# Editing a minibinder against a helicase domain-containing protein

The site on this helicase domain-containing protein posed a mixed chemical problem: nonpolar helical surface lay beside long, positively charged side chains and exposed backbone. A binder had to cover the greasy parts without stranding the polar ones. All structures and outcomes here were computational predictions and may not reflect real binding.

Target sequence: MKNALVTVLSAMGERLVWLPEYDKVAAWLSDNNGKGLLLFGNCGRGKSLITRYAIPMLLRKFANRIVTVVDCGAQDVCIDEVLKRKFIALDDIGVEVDRVEFGTRRNVVVEIVNKVQDNPDRMVIASSNLSGEGIKERYGDRIYDRIKYLCYRVAFNGNSLRK

Starting binder, 78 residues: SVLDEIKEKLEEFKKNGSAEFSFEEPGGNSITFSFSGDLSPEDLLLIVEAYLYAYIGYEDQEEFDREVEEVREFLKSL

Backbone model:
Amino acid sequence: MKNALVTVLSAMGERLVWLPEYDKVAAWLSDNNGKGLLLFGNCGRGKSLITRYAIPMLLRKFANRIVTVVDCGAQDVCIDEVLKRKFIALDDIGVEVDRVEFGTRRNVVVEIVNKVQDNPDRMVIASSNLSGEGIKERYGDRIYDRIKYLCYRVAFNGNSLRK
Amino acid sequence: SVLDEIKEKLEEFKKNGSAEFSFEEPGGNSITFSFSGDLSPEDLLLIVEAYLYAYIGYEDQEEFDREVEEVREFLKSL
Repeated sequence: MKNALVTVLSAMGERLVWLPEYDKVAAWLSDNNGKGLLLFGNCGRGKSLITRYAIPMLLRKFANRIVTVVDCGAQDVCIDEVLKRKFIALDDIGVEVDRVEFGTRRNVVVEIVNKVQDNPDRMVIASSNLSGEGIKERYGDRIYDRIKYLCYRVAFNGNSLRK
Repeated sequence: SVLDEIKEKLEEFKKNGSAEFSFEEPGGNSITFSFSGDLSPEDLLLIVEAYLYAYIGYEDQEEFDREVEEVREFLKSL
């Protein structure tokens, strides 16, 4: 799993500087014990490339898992369609806009976290540029505690990638 | 087609030692995939699989599987 992750990430960017964060992702890919994954932090060190492209392809290839990728900043995310999927990757949580449907405020991240909480055969993978405190402020204590319970967390803090 | 472009780039890599191709994400950002260095057939296929997955997406798994198999067979011919 680690060699496959290195190969994909190296092809998708400039010369890769392998970081301890990438080892944690590779370890999660090899043995996640049913936990999802949260990549977070203020440094753009490939979190979105991992979440949108590398993990979904690697889980498809090596675990036969079809991951549905959601760009949280995109137009027209359909919450009801996303909720039908078992394996969901949420890119850039924190930037999504709450939707009002039938007089009810809905948030795709909150609903997926709650769905995965209630259904242990589901999994969420997420990336965010927010800190842990930022995620807590965005979603509140209850949802943040659920994210911490459901996900293995990898902090992406530090200097920019070296070449 | 996407497959024809991929095959051309794989031949370019075998001939010149490098090749690259790219696509635009929704929102206009460009993602570039590069073939360079000593890449095994397995490594080449992994990179192509990542590109095809990004291009086709998860929603048409039968098309994805067909195209990956076609590239796998093409790599045997290089």

Every edit was made to the binder, and each trial was compared with the parent, the best design up to that point.

## Trial 1: isoleucine 47 to glutamate, glutamate 49 to valine, alanine 54 to serine

These second-helix edits were predicted to be very harmful, and no reliable pose emerged. In the parent, Ile47 had rested on target Thr7 and Ala11, Glu49 had formed a salt bridge with target Lys61, and Ala54 had touched target Tyr53. Removing a charge pair and making nonpolar contacts polar could each have contributed.

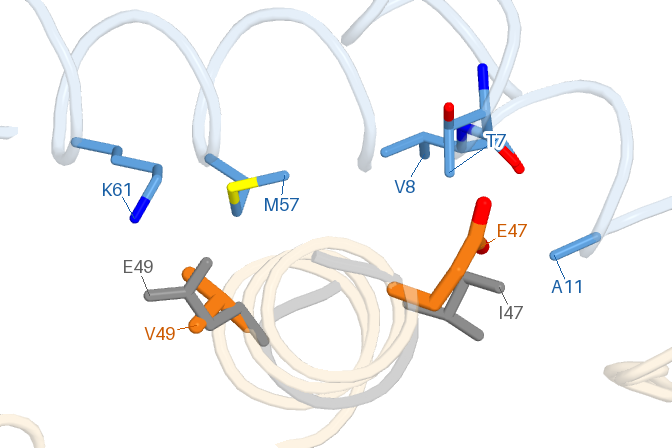
Isoleucine 47 to glutamate and glutamate 49 to valine, overlaid on the parent's pose near target Thr7, Ala11, Met57 and Lys61, with old side chains gray, new ones orange and target residues blue. Dashes in these pictures mark polar contacts in a single prediction; the description keeps to bonds found in a majority of the models.

## Trial 2: isoleucine 31 to arginine, leucine 46 to alanine

The pair was predicted to be harmful, leaving the binder's placement uncertain. Leu46 had lain against target Ala4, Thr7, Met57 and Lys61, a span probably beyond alanine's reach. Ile31 had only grazed target Met12, Leu49 and Tyr53, but a charge may have suited that nonpolar patch poorly.

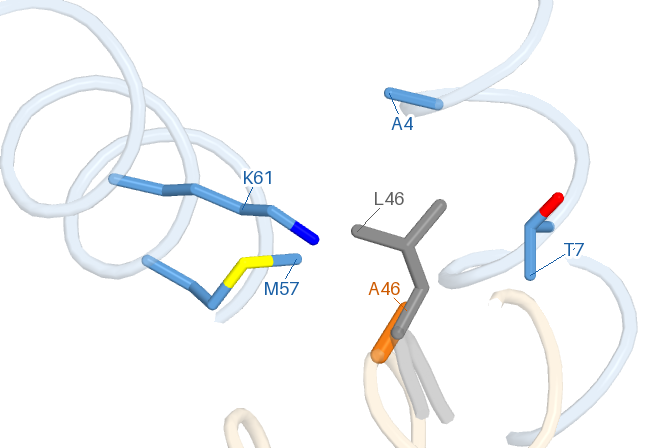
Leucine 46 to alanine, with target Ala4, Thr7, Met57 and Lys61.

## Trial 3: serine 22 to lysine

This edit was predicted to be helpful and was carried forward. Neither side chain on the first strand held a steady target contact, so the benefit had no direct explanation. Elsewhere, binder Ile31 settled against target Leu49, while binder Tyr53 lost its hydrogen bond to the backbone of target Val67.

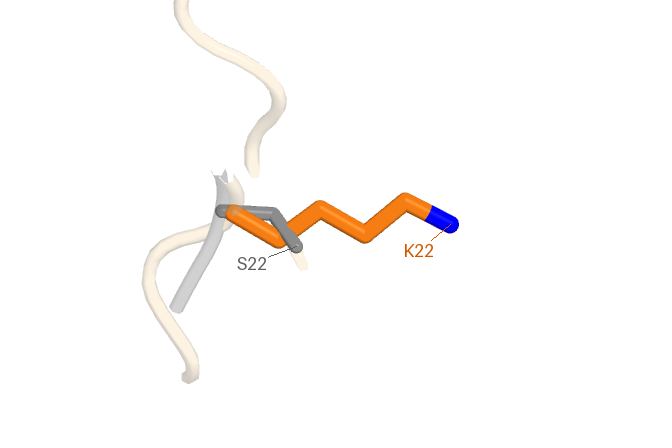
Serine 22 to lysine, with no target residue near enough to draw.

## Trial 4: serine 34 to threonine, tyrosine 58 to alanine

Predicted to be helpful, this pair joined the parent. Thr34 kept serine's backbone hydrogen bond to target Ala11, and threonine generally suits strands. In the loop, Tyr58 had covered target Thr68 and Val69, whereas alanine merely brushed Ile66, Val67 and Thr68. Binder Glu49 and Ala50 gained contact with target Met57, and binder Tyr53 recovered its hydrogen bond. Either edit may have helped the second helix settle.

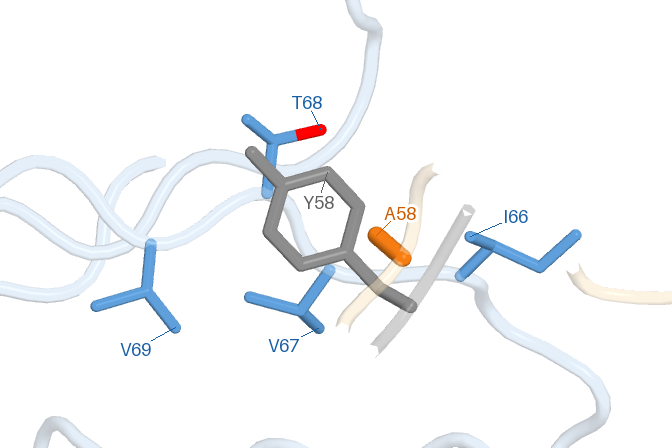
Tyrosine 58 to alanine, with target Ile66, Val67, Thr68 and Val69.

## Trial 5: lysine 14 to arginine, phenylalanine 23 to methionine, aspartate 43 to glutamine

The three together were predicted to be very helpful and were kept. Position 14 had no stable target contact before or after, and Gln43 lay on target Thr7 as aspartate had. Met23 largely gave up phenylalanine's contact with target Tyr53, which binder Phe33 now reached. These modest shifts neither explained so large a gain nor singled out an edit.

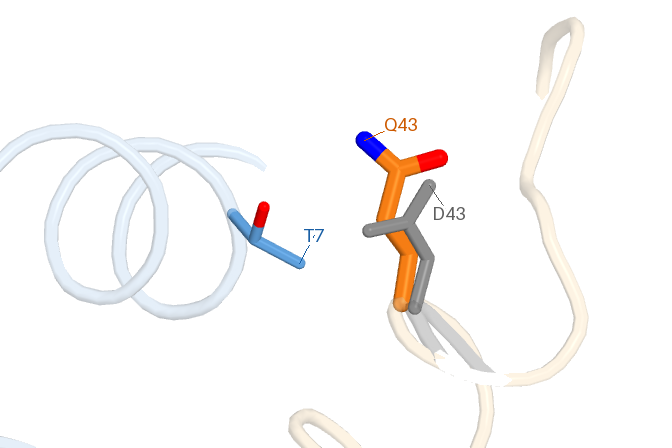
Aspartate 43 to glutamine, with target Thr7.

## Trial 6: phenylalanine 33 to valine, tyrosine 53 to phenylalanine, alanine 58 to glutamate

This combination was predicted to be very harmful. Val33 held target Met12 but lost target Tyr53. Lacking a hydroxyl, binder Phe53 could not hydrogen-bond to target Val67, and it kept Pro56 while losing Met57 and Arg60. Glu58 touched target Ile66 instead of Thr68. Reduced aromatic packing was a plausible cause, though the edits were not separated.

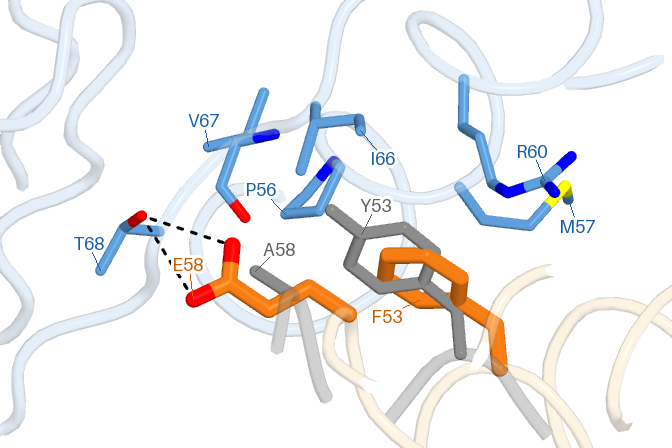
Tyrosine 53 to phenylalanine and alanine 58 to glutamate, with target Pro56, Met57, Arg60, Ile66, Val67 and Thr68.

## Trial 7: phenylalanine 64 to tyrosine

The added hydroxyl was predicted to be helpful, and this variant became the parent. On the third helix, phenylalanine had skimmed target Arg60, and tyrosine lightly touched Met57 as well. Binder Glu25, Ile31 and Leu46 gained packing on target Tyr53, Met12 and Met57, respectively, suggesting an indirect benefit.

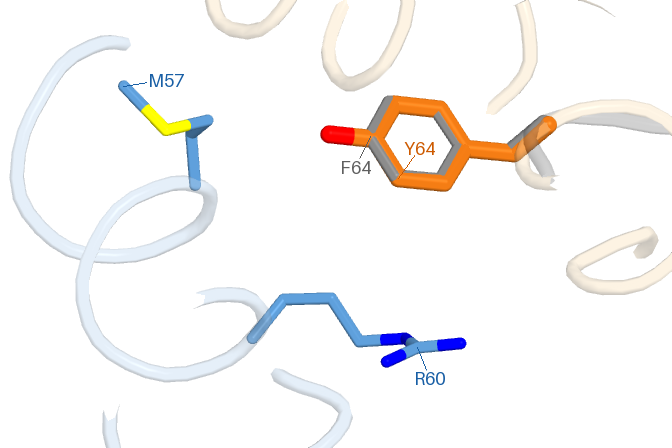
Phenylalanine 64 to tyrosine, with target Met57 and Arg60.

## Trial 8: phenylalanine 13 to tyrosine, alanine 50 to valine

Together these were predicted to be very harmful. Position 13, on the first helix, made no lasting target contact either way. Ala50 had sat against target Val8 and Met57, and valine also reached Met12 and Tyr53. However, binder Ile31, Phe33 and Leu46 lost their respective contacts with target Met12, Tyr53 and Met57, as though valine had crowded them out.

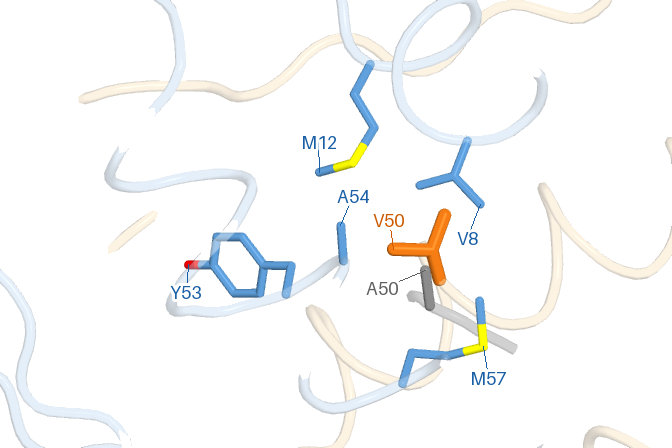
Alanine 50 to valine, with target Val8, Met12, Tyr53, Ala54 and Met57.

## Trial 9: alanine 50 to valine

Alone, valine was predicted to be harmful. It again extended to target Met12 and Tyr53, and the same neighbors lost contacts, supporting the idea of crowding. The steeper decline in trial 8 suggested that binder Tyr13 had added its own cost.

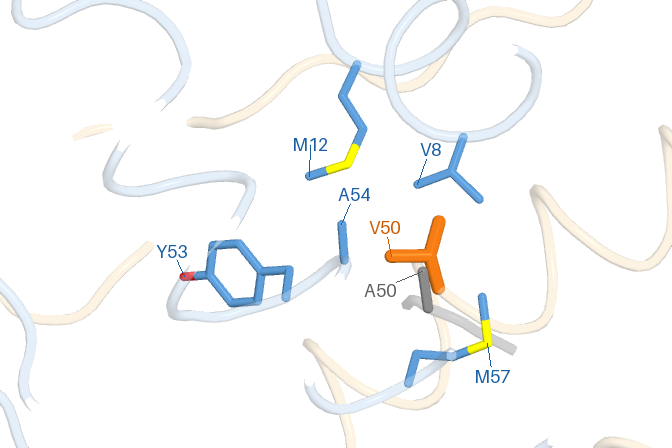
Alanine 50 to valine, among target Val8, Met12, Tyr53, Ala54 and Met57.

## Trial 10: glutamate 49 to lysine

Reversing this charge was predicted to be very harmful, and no dependable pose remained. Glutamate had packed against target Met57 and paired with Lys61. Lysine could not form that salt bridge and probably repelled the former partner.

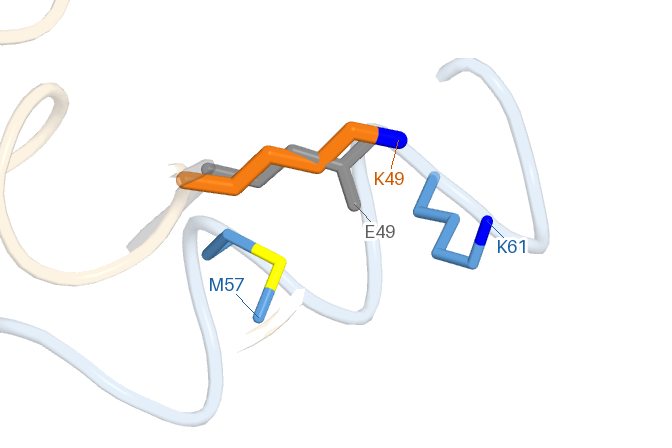
Glutamate 49 to lysine, with target Met57 and Lys61.

## Trial 11: tyrosine 53 to tryptophan, glutamine 61 to isoleucine

These edits were predicted to be harmful. Trp53 still covered target Pro56, Met57 and Arg60 and added Ile66, but lost the hydrogen bond to Val67. On the third helix, Ile61 kept glutamine's contact with target Ile66 but not its hydrogen bond to Arg60. Broader packing apparently failed to offset the losses.

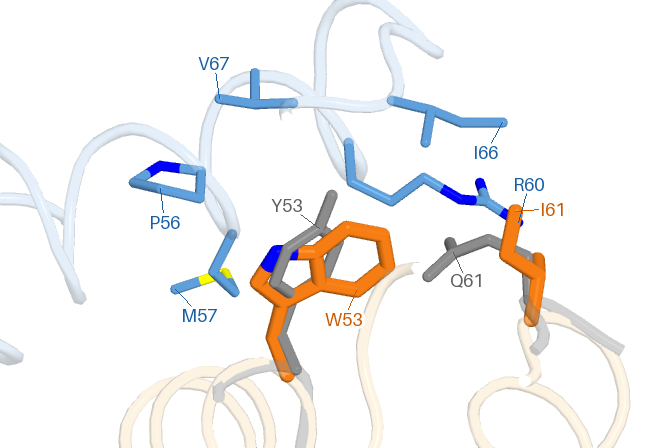
Tyrosine 53 to tryptophan and glutamine 61 to isoleucine, with target Pro56, Met57, Arg60, Ile66 and Val67.

## Trial 12: glutamate 49 to serine

Serine was predicted to be very harmful. It retained neither the packing on target Met57 nor the salt bridge to Lys61, and the binder shifted. Since serine is neutral, repulsion could not be the whole problem at this position: glutamate's reach and charge appeared to matter.

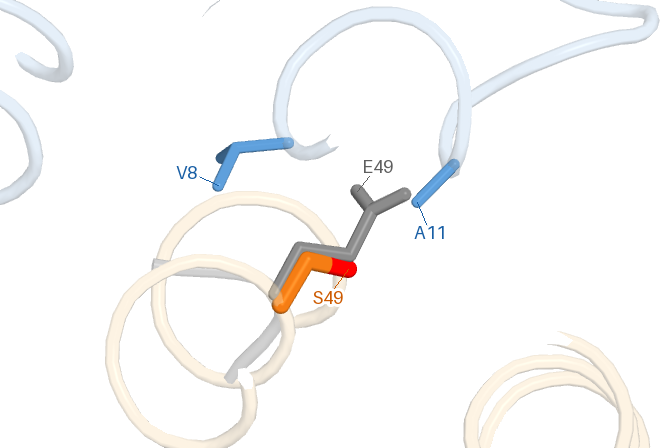
Glutamate 49 to serine, with the parent overlaid on the new pose near target Val8 and Ala11.

## Trial 13: glutamate 49 to methionine, aspartate 65 to glutamate

The pairing was predicted to be very harmful and yielded no trustworthy pose. Methionine offered length but no charge for target Lys61. Glu65 preserved the charge with which aspartate had bridged to target Arg60, so position 49 was the likelier, though unproven, cause.

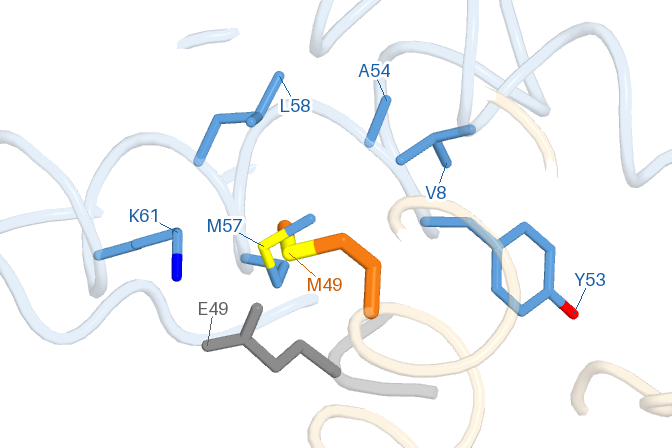
Glutamate 49 to methionine, overlaid on the parent's pose near target Val8, Tyr53, Met57 and Lys61.

## Trial 14: aspartate 65 to proline

Proline was predicted to be very harmful. The salt bridge to target Arg60 vanished with nothing in its place, and binder Glu25 lost its hydrogen bond to target Tyr53. Proline also disrupts helices, so distortion of the third helix may have mattered as much as charge.

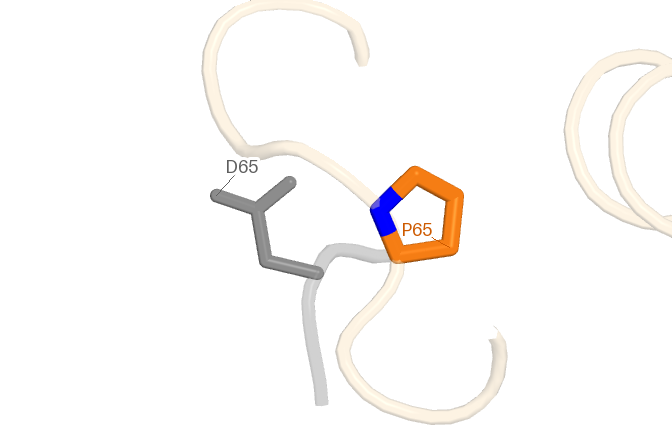
Aspartate 65 to proline, with the parent overlaid on the new pose and no target residue near enough to draw.

## Trial 15: isoleucine 31 to valine, alanine 50 to valine, arginine 72 to glutamate

This set was predicted to be harmless, but brought no gain and was not kept. Val31 held target Tyr53 and released Met12, while Val50 added Tyr53 to alanine's contacts. Glu72 removed a positive charge near target Lys61 without forming a steady contact. Extra room or reduced repulsion may have offset the cost of Val50.

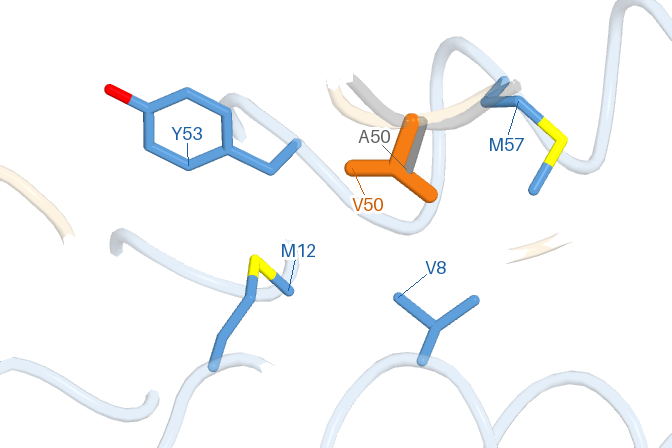
Alanine 50 to valine, with target Val8, Met12, Tyr53 and Met57.

## Trial 16: glutamine 61 to isoleucine

By itself, this edit was predicted to be harmless, and the parent stayed unchanged. Isoleucine traded the hydrogen bond to target Arg60 for packing against it, and still touched Ile66. That pointed to tryptophan as the likelier problem in trial 11.

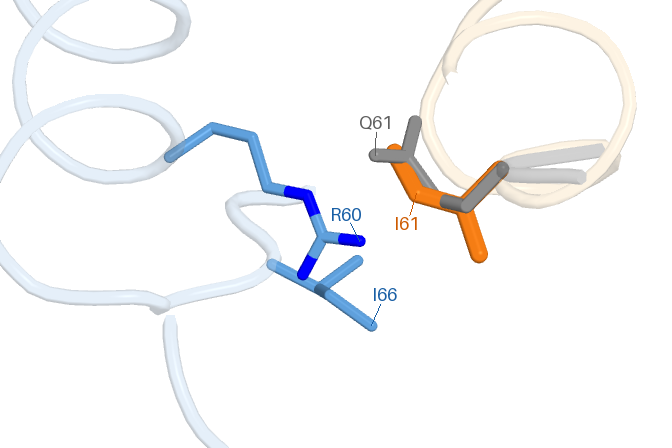
Glutamine 61 to isoleucine, with target Arg60 and Ile66.

## Trial 17: glutamate 49 to serine, tyrosine 53 to tryptophan, glutamine 61 to isoleucine

Combined, these were predicted to be very harmful. Ser49 touched target Met57 but lost Lys61. Trp53 kept target Pro56 and Arg60 while losing Met57 and the Val67 hydrogen bond. Ile61 again lay on target Arg60 and Ile66, evidently without compensating for the missing polar interactions.

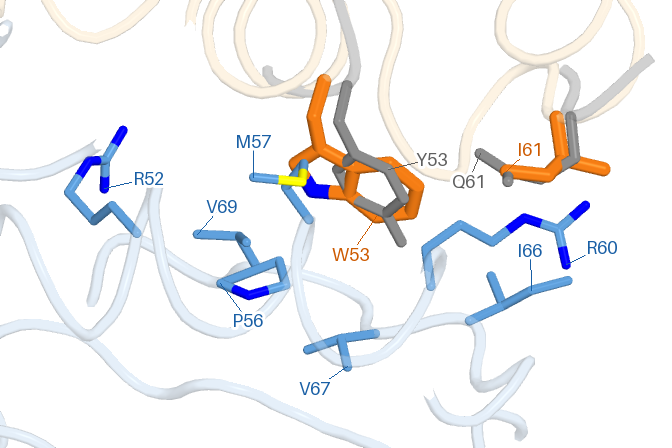
Tyrosine 53 to tryptophan and glutamine 61 to isoleucine, with target Pro56, Met57, Arg60, Ile66 and Val67.

## What the predictions favored

The best design came from trial 7 and carried the edits of trials 3, 4, 5 and 7. It was predicted to be far better than the start, with a confidently modelled interface.

Final binder: SVLDEIKEKLEEFRKNGSAEFKMEEPGGNSITFTFSGDLSPEQLLLIVEAYLYAYIGAEDQEEYDREVEEVREFLKSL

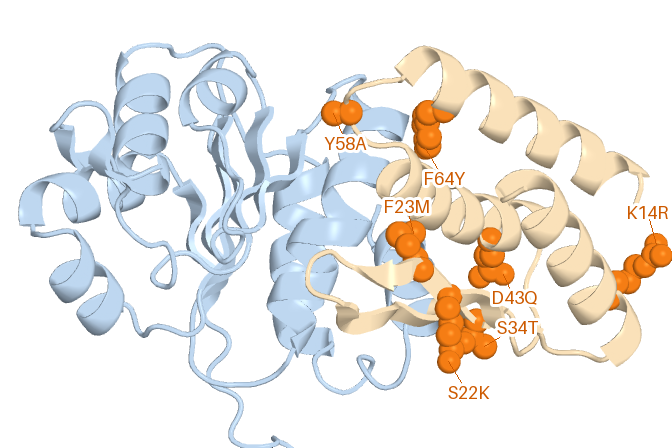
The final complex, with the target pale blue, the binder pale orange and side chains differing from the start as orange spheres.

The predictions favored acidic binder residues facing the target's positive charges, most clearly Glu49 opposite Lys61. Asp65 paired with target Arg60 and Glu25 with target Arg52, although the latter was never edited.

Between these, the favored binder offered a close nonpolar fit: Leu46 and Ile47 against the target's first helix, a small Ala50 at target Val8 and Met57, and Ile31 and Phe33 over target Met12 and Tyr53. Binder Tyr53 combined ring packing with a hydrogen bond to target Val67, while the backbone of binder Thr34 bonded to target Ala11. Tyrosine was preferred to phenylalanine at binder position 64, and position 61 accepted glutamine or isoleucine.

The predictions argued against losing the acid at binder position 49, placing proline at 65, enlarging 50 without compensating edits and, less certainly, replacing tyrosine at 53. Touching more of the target did not by itself make a design better.